# Mutating a nanobody against Porphyromonas ThiS

The surface that this nanobody covers on ThiS, a small protein from Porphyromonas, is made of several strands, the loops beside them and the C-terminal tail. The structures and binding effects described here may be plausible, but all are computed and none is measured.

Target sequence: MQVTINNQPITCLEGMGLAALLEAERIQVERTAIAVNGEVVPRASWPDFRLSEGDEILIIQATYGG

Starting nanobody: QVQLQESGGGSVQAGGSLKLSCAASGRTSSILVMGWFRQAPGQDREFVATILRSGSAFYADSVKGRFTISRDNAKNTGYLQMNSLKPEDTAVYYCAAINRDSSGYVFKFDYWGQGTQVTVSS

Predicted starting complex, target first:
């Protein structure tokens, strides 16, 4: 199936979890917020959040600077 | 190019309320995310809240239940309703935005207002 992360297309396994995809793509998600299809996904929900074909993932800064 | 202008800051007593506004101008159709940050004297700037075009929002733990972020996409204006204010909320509040042409694995706030002062006295 195909999803997008910050407008970049990603091919992944059918029904892959959000947390699994982030790890497979080696994306650093400390200090971030994530939305799927325009809806914020709480960090506590990331381990159990399953993706679907065409999902649009937005990863944004959730803290100031480093 | 996007310009952001905050308004609505001022002085209130603890327990009071203020509503901040952030007017956007320029290429406003390119704004994906609006956010609020704050900086108290002697401290680093900290995240307060963010809102997507959908209206979905995310808050820092320190303001949950007291602050409400909103936006009017037609007016290109964001708002921060601040209730039950405490002296520790005293800071300069900054409006910020993420543009749709952002790149990378984490989109960052690249557009900033000049800030508006909020002072909460006990």

Numbering runs sequentially along each chain, without an antibody convention. All mutations are in the nanobody, and each candidate is compared with the parent sequence, the best design up to that point.

## S54T and F107Y

S54 in CDR2 hydrogen-bonds to the backbone of target G38. F107 in CDR3 lies against target N6 and L58 and pairs its backbone with I59 and Q61. What comes of adding a methyl to one and a hydroxyl to the other?

The candidate ranks better and becomes the parent sequence. Both residues keep their contacts, while T54 also rests against G38, and Y107 touches I60 and hydrogen-bonds to the N6 backbone. Either addition could explain the predicted gain.

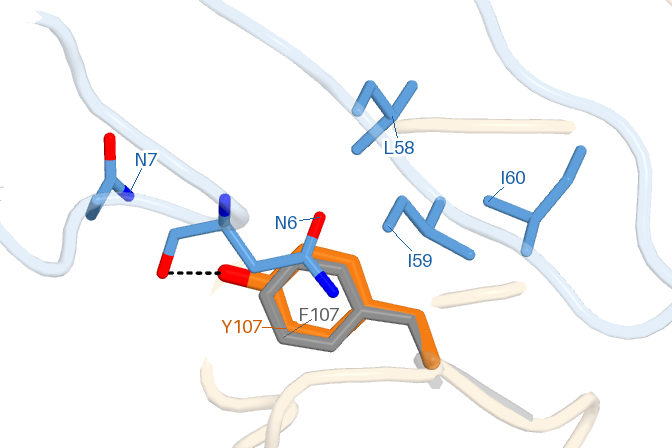
F107Y near target N6, L58, I59 and I60, with the old side chain gray, the new one orange and target residues blue. Here and below, any dashes link polar atoms that lie close in one sampled model; the text counts only contacts that most of the models share.

## S56T and Y107F

S56 in CDR2 touches target E39 and hydrogen-bonds to the V40 backbone, and Y107 bonds to the N6 backbone. What if S56 gains a methyl while Y107 loses its hydroxyl?

The result is a large predicted loss, and the model cannot place the nanobody reliably. Since the starting design accommodates F107, suspicion falls on T56, though this pair cannot settle it.

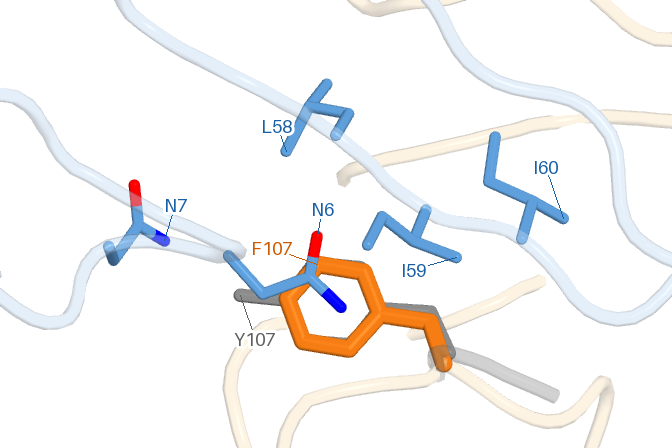
Y107F with target N6, L58, I59 and I60.

## K108R

K108 in CDR3 only grazes target Q61. Does arginine, with the same charge and more hydrogen-bond donors, do better?

It is predicted to bind more weakly, so lysine stays. R108 both touches and hydrogen-bonds to Q61, which leaves the loss unexplained by the contacts.

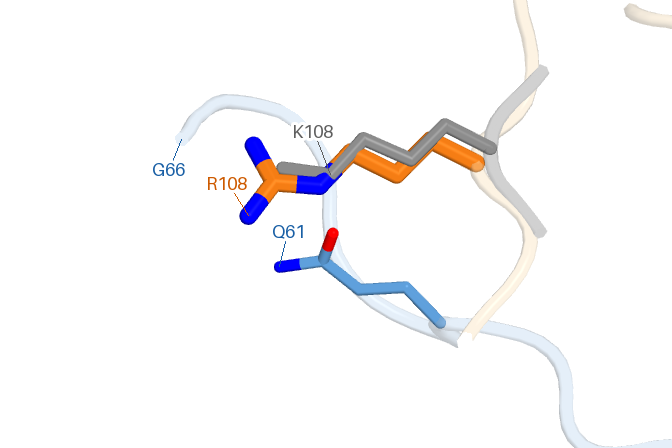
K108R with target Q61 and G66.

## T50L

T50 in CDR2 sits against target I60. How does a longer, wholly nonpolar side chain fare there?

Leucine is predicted to stabilize the complex and is carried forward. It keeps the I60 contact, F109 replaces V106 and Y107 against that residue, and framework F37 reaches target T63. Leucine probably complements the hydrophobic isoleucine better than a short, partly polar threonine.

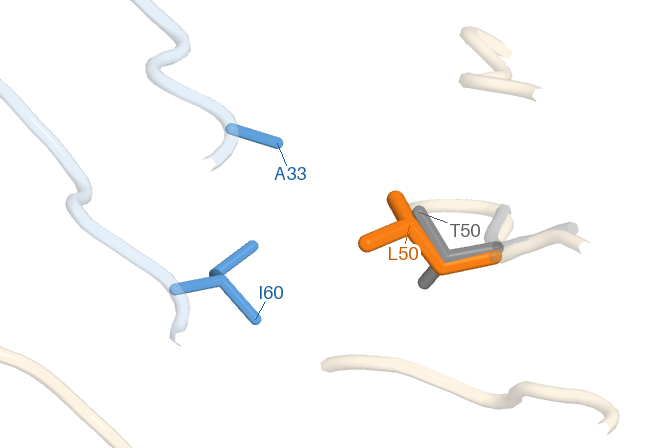
T50L with target A33 and I60.

## V33F

V33 in CDR1 also touches target I60. Would an aromatic ring suit this position?

By the model, this candidate is much less likely to bind. F33 meets L58 instead and the nanobody shifts, losing the hold of T54 on G38 despite a new salt bridge from its D44 to target R31. The ring seems too large for the space.

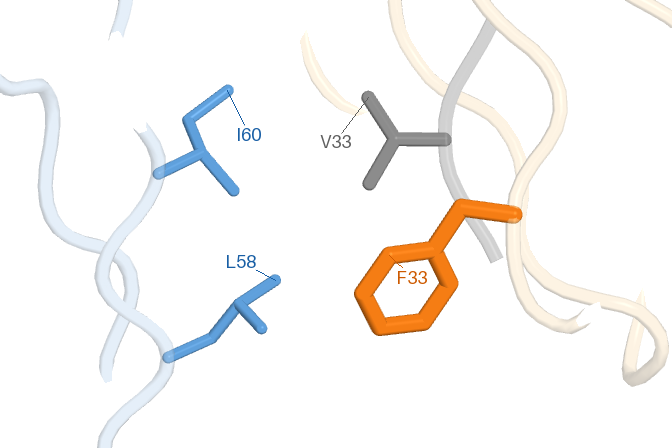
V33F with target L58 and I60.

## S56Y and G104S

S56 bonds to the backbone of target V40, and G104 in CDR3 uses its own backbone to bond to target N6. Is there room for tyrosine at the first and serine at the second?

The pair ranks far worse, with no dependable binding arrangement. Tyrosine may crowd the target loop, or serine may disfavor a bend that glycine allows; their effects cannot be separated.

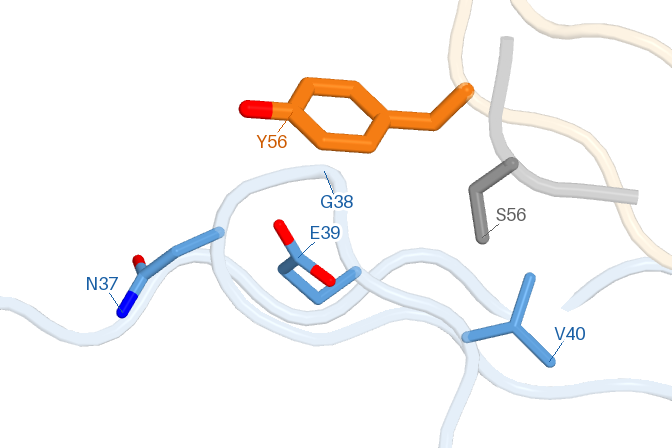
S56Y with target N37, G38, E39 and V40.

## L50V

L50 rests on target I60. What happens with valine, equally nonpolar but shorter?

Binding is predicted to weaken, and leucine remains. V50 still touches I60, but V106 and Y107 return there in place of F109, and framework contacts with target T63 and Y64 are lost. This largely reverses the effects of T50L, suggesting that reach and shape matter alongside hydrophobicity.

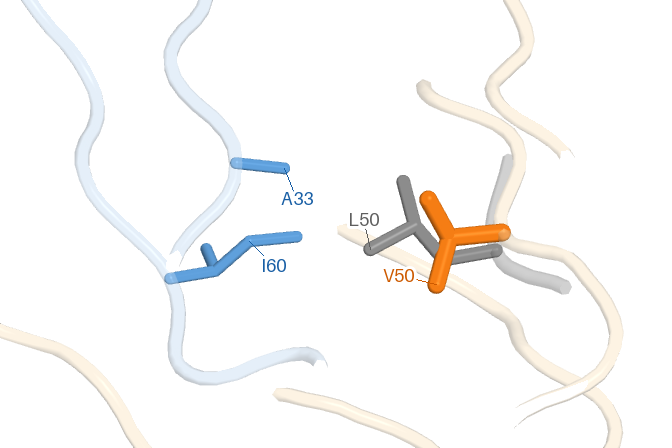
L50V with target A33 and I60.

## S56T

S56 lies against target E39 and bonds to the V40 backbone. What does threonine do here on its own?

It brings a large predicted loss. T56 gives up both contacts and merely brushes G38, and neighboring T54 loses its G38 bond too. The extra methyl probably keeps CDR2 from seating closely, which could also account for the earlier result with Y107F.

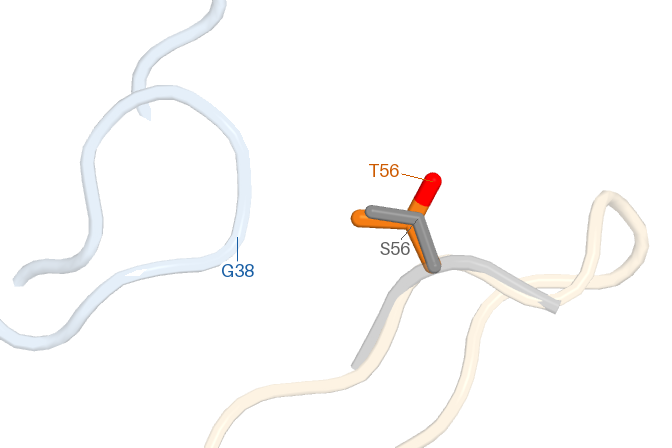
S56T near target G38, with the old binder overlaid on the new pose.

## L50T and K108I

In the parent sequence, L50 touches target I60 and K108 lies against Q61. How do threonine and isoleucine perform in their places?

This candidate ranks worse. I108 keeps the Q61 contact, but T50 hardly reaches I60, and F109 loses it. That fits the earlier preference for leucine, although I108 may contribute.

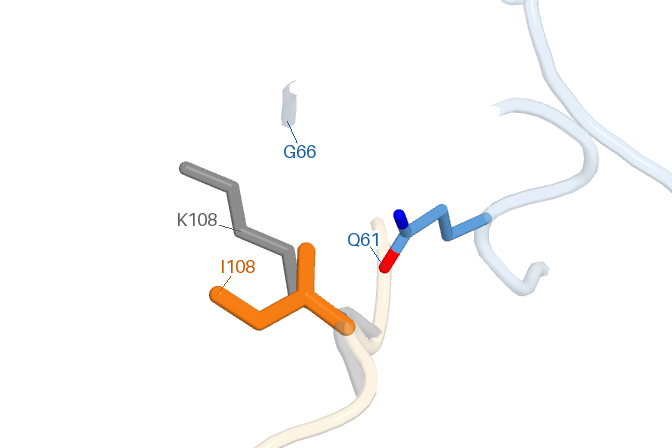
K108I with target Q61 and G66.

## T54W

T54 touches target G38 and hydrogen-bonds to its backbone. Can the broad ring of tryptophan do as much?

The model predicts weaker binding, so threonine stays. W54 still lies against G38, but the hydrogen bond is gone. A small hydroxyl side chain appears better suited to this exposed stretch of backbone.

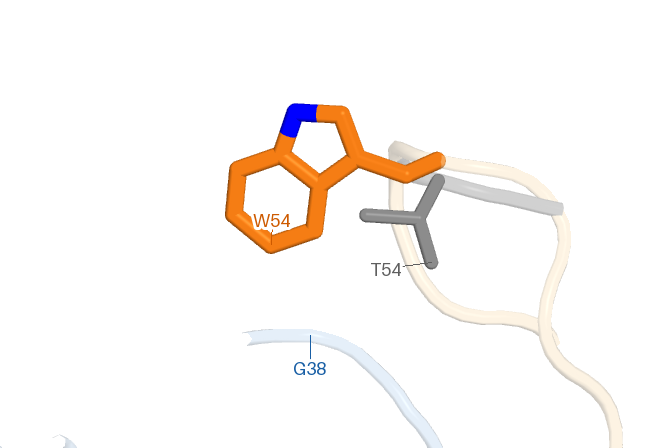
T54W with target G38.

## S56A and A57S

S56 bonds to the backbone of target V40, which neighboring A57 only skims. What if the hydroxyl moves one position along?

The swap is predicted to destabilize the complex. A56 makes only faint contact with G38, E39 and V40, S57 supplies no replacement bond, and the nanobody's F58 loses V40. The hydroxyl probably needs to be at 56, though both mutations may matter.

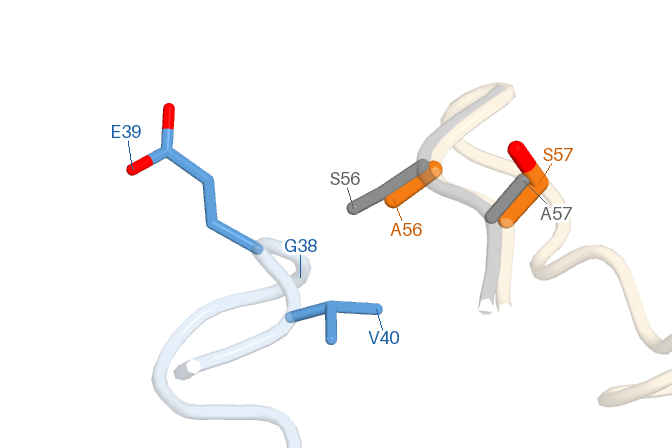
S56A and A57S with target G38, E39 and V40.

## L50Y and Y105K

L50 touches target I60. Y105 in CDR3 lies across target I5, Q8, I10 and I27, with a backbone bond to N6. What follows from a ring at 50 and a positive charge at 105?

The candidate ranks far worse. Y50 touches I60 and A33. K105 keeps N6 and I27 and forms a salt bridge with E25, but loses the other contacts. Crowding at 50 or a poorly suited charge at 105 could be responsible.

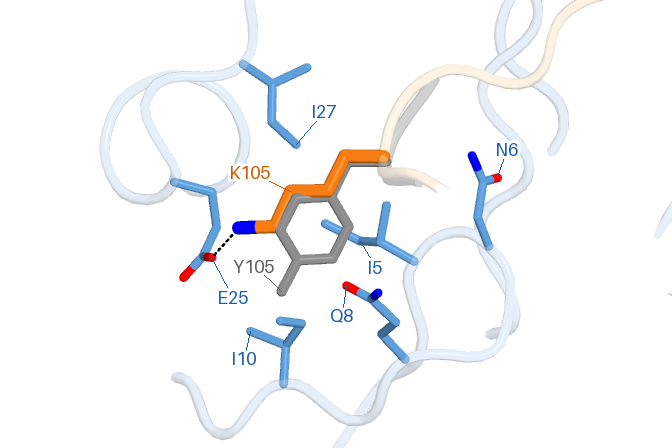
Y105K with target I5, N6, Q8, I10, E25 and I27.

## Y107P

Y107 touches target N6 and L58, bonds to the N6 backbone and pairs with the backbone of I59 and Q61. How does a rigid proline behave here?

It is predicted to bind much more weakly. P107 touches N6, L58 and I59, but its hydrogen bonds vanish, as does the bond from G104 to N6. Proline lacks a backbone NH, so it probably breaks the strand-like pairing that aligns CDR3.

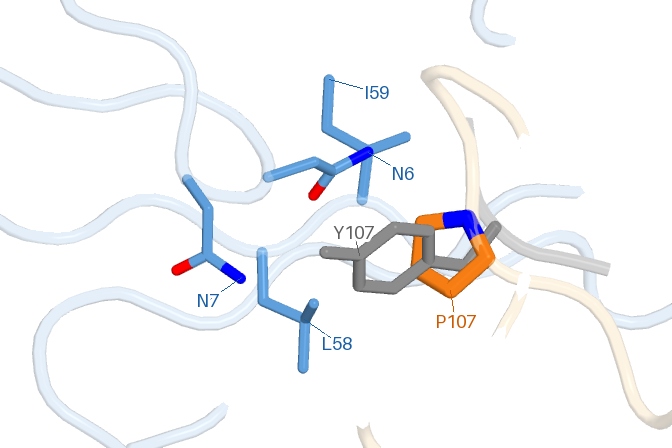
Y107P with target N6, L58 and I59.

## S56A and V106A

S56 bonds to the backbone of target V40, and V106 in CDR3 nestles against I59 and Q61. Can both be trimmed to alanine?

A large predicted loss follows. A56 again loses its bond, and A106 retains only Q61. The drop exceeds that of S56A with A57S, hinting that valine's bulk matters, though V106A is not tested alone.

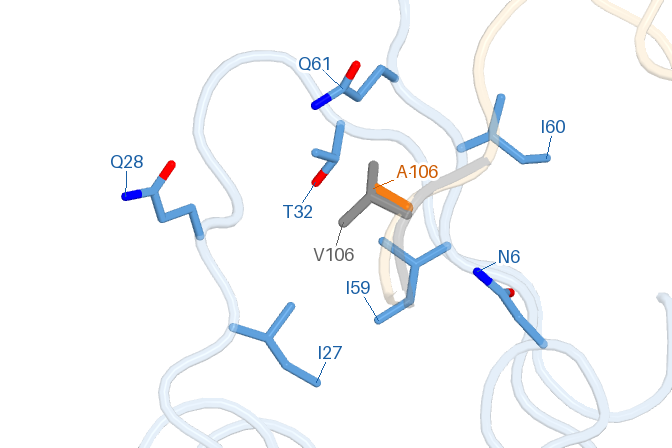
V106A with target N6, T32, I59, I60 and Q61.

## V33G

V33 sits against target I60. What if its side chain is removed altogether?

The model finds binding much less likely and settles on no reliable placement. Glycine may leave a cavity or loosen the nanobody's own strand. Taken with V33F, this suggests a space that fits a medium-sized side chain.

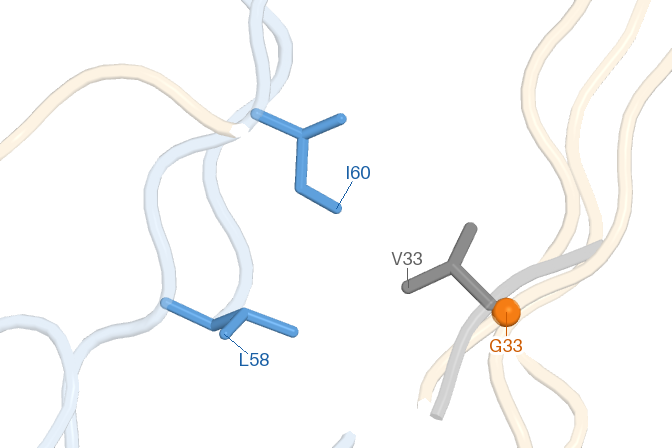
V33G near target L58 and I60, with the variant overlaid on the earlier design's pose.

## N99L and Y105P

N99 in CDR3 has no consistent contact with the target, whereas Y105 covers I5, Q8, I10 and I27 and bonds through its backbone to N6. What do leucine and proline make of these positions?

The candidate is predicted to bind more tightly and becomes the parent sequence. L99 has no steady contact either, P105 keeps only the N6 bond, and V106 regains I60. The contacts hardly explain the gain. Proline may steady the loop while its carbonyl still accepts a hydrogen bond, or leucine may help shape CDR3.

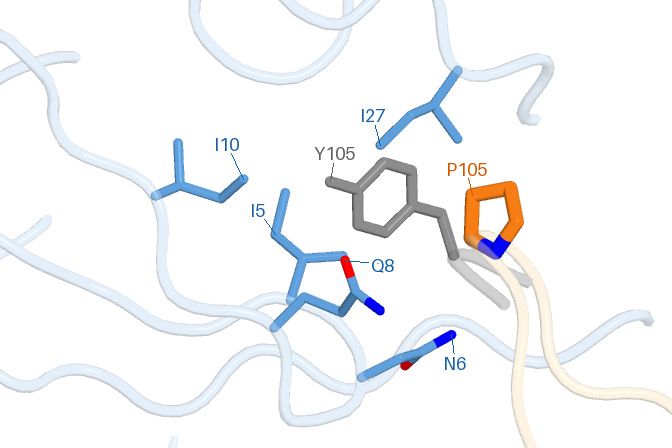
Y105P with target I5, N6, Q8, I10 and I27.

## A57G

A57 in CDR2 only skims target V40. Does its methyl matter?

The ranking is essentially unchanged, and alanine is retained. G57 makes the same faint contact, so the methyl seems to contribute little.

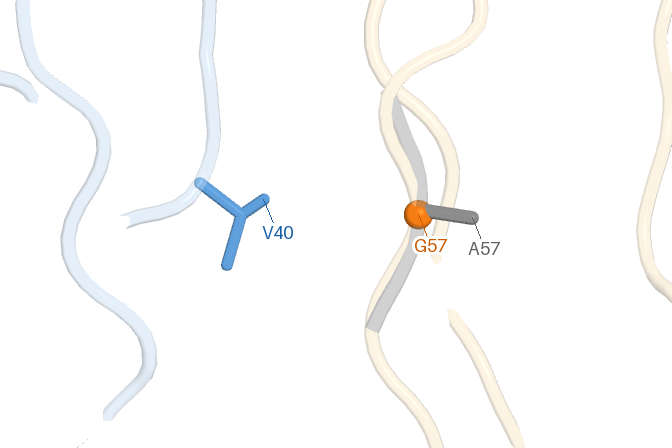
A57G with target V40.

## R100L

R100 in CDR3 just brushes target N7. What is the effect of exchanging its charge for a nonpolar side chain?

Predicted binding stays about the same, and the parent sequence keeps arginine. L100 is equally marginal at N7, probably too peripheral for its chemistry to count.

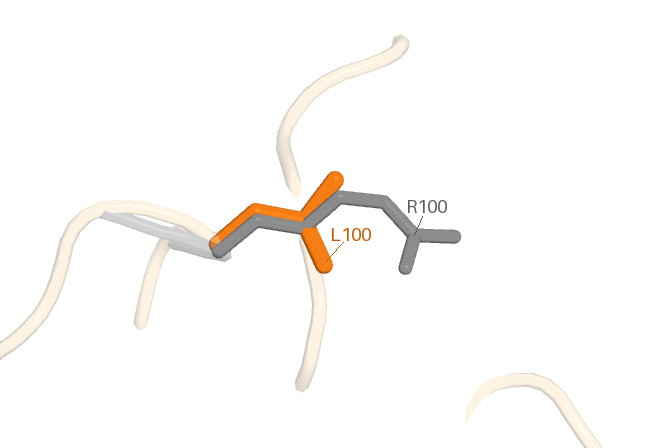
R100L, with no target residue near enough to draw.

## L52G and G104D

L52 in CDR2 lies against target G38, and the backbone of G104 bonds to target N6. What if the first loses its side chain and the second gains an acidic one?

The pair ranks far worse and yields no trustworthy model of the complex. Losing leucine may leave a gap, or aspartate may strain the CDR3 turn. Both replacements of G104 accompany large predicted losses, but neither is isolated.

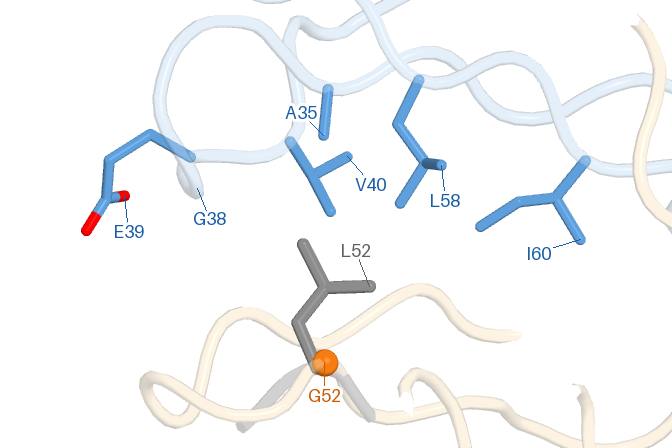
L52G near target G38, E39, V40 and I60, with the variant overlaid on the earlier design's pose.

## The resulting design

The best design carries T50L, S54T, N99L, Y105P and F107Y. It ranks far better than the start, and its interface is modelled with confidence.

Final nanobody: QVQLQESGGGSVQAGGSLKLSCAASGRTSSILVMGWFRQAPGQDREFVALILRTGSAFYADSVKGRFTISRDNAKNTGYLQMNSLKPEDTAVYYCAAILRDSSGPVYKFDYWGQGTQVTVSS

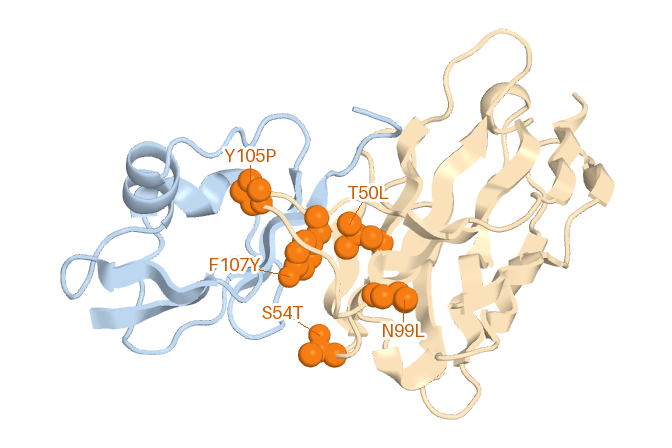
The whole final complex, with the target pale blue, the nanobody pale orange and side chains that differ from the start as orange spheres.

## What this target wants

Around target I60, the predictions favor closely fitted hydrophobic residues: valine at nanobody position 33 and leucine at 50, accompanied by I98, V106 and F109. Both a ring and a glycine at 33 are strongly disfavored, and shorter side chains at 50 rank worse.

Along the target loop from G38 to V40, they favor small hydroxyl side chains that bond to backbone, with threonine at 54 and specifically serine at 56. Even an extra methyl at 56 is one to avoid.

In CDR3, they favor an aromatic residue at 107 whose backbone pairs with target I59 and Q61. Proline should be avoided there, although it appears in the best design at 105, alongside L99. Lysine ranks above arginine at 108, and L52 and G104 are prudent to keep, on evidence from paired mutations only.

F58 and the framework residues F37, R45, F47 and W112 extend the modelled interface over target A62 to Y64, but remain untested. Positions 57 and 100 appear tolerant of the changes tried. Throughout, the predictions favor fit and preserved backbone hydrogen bonds over simply adding contacts.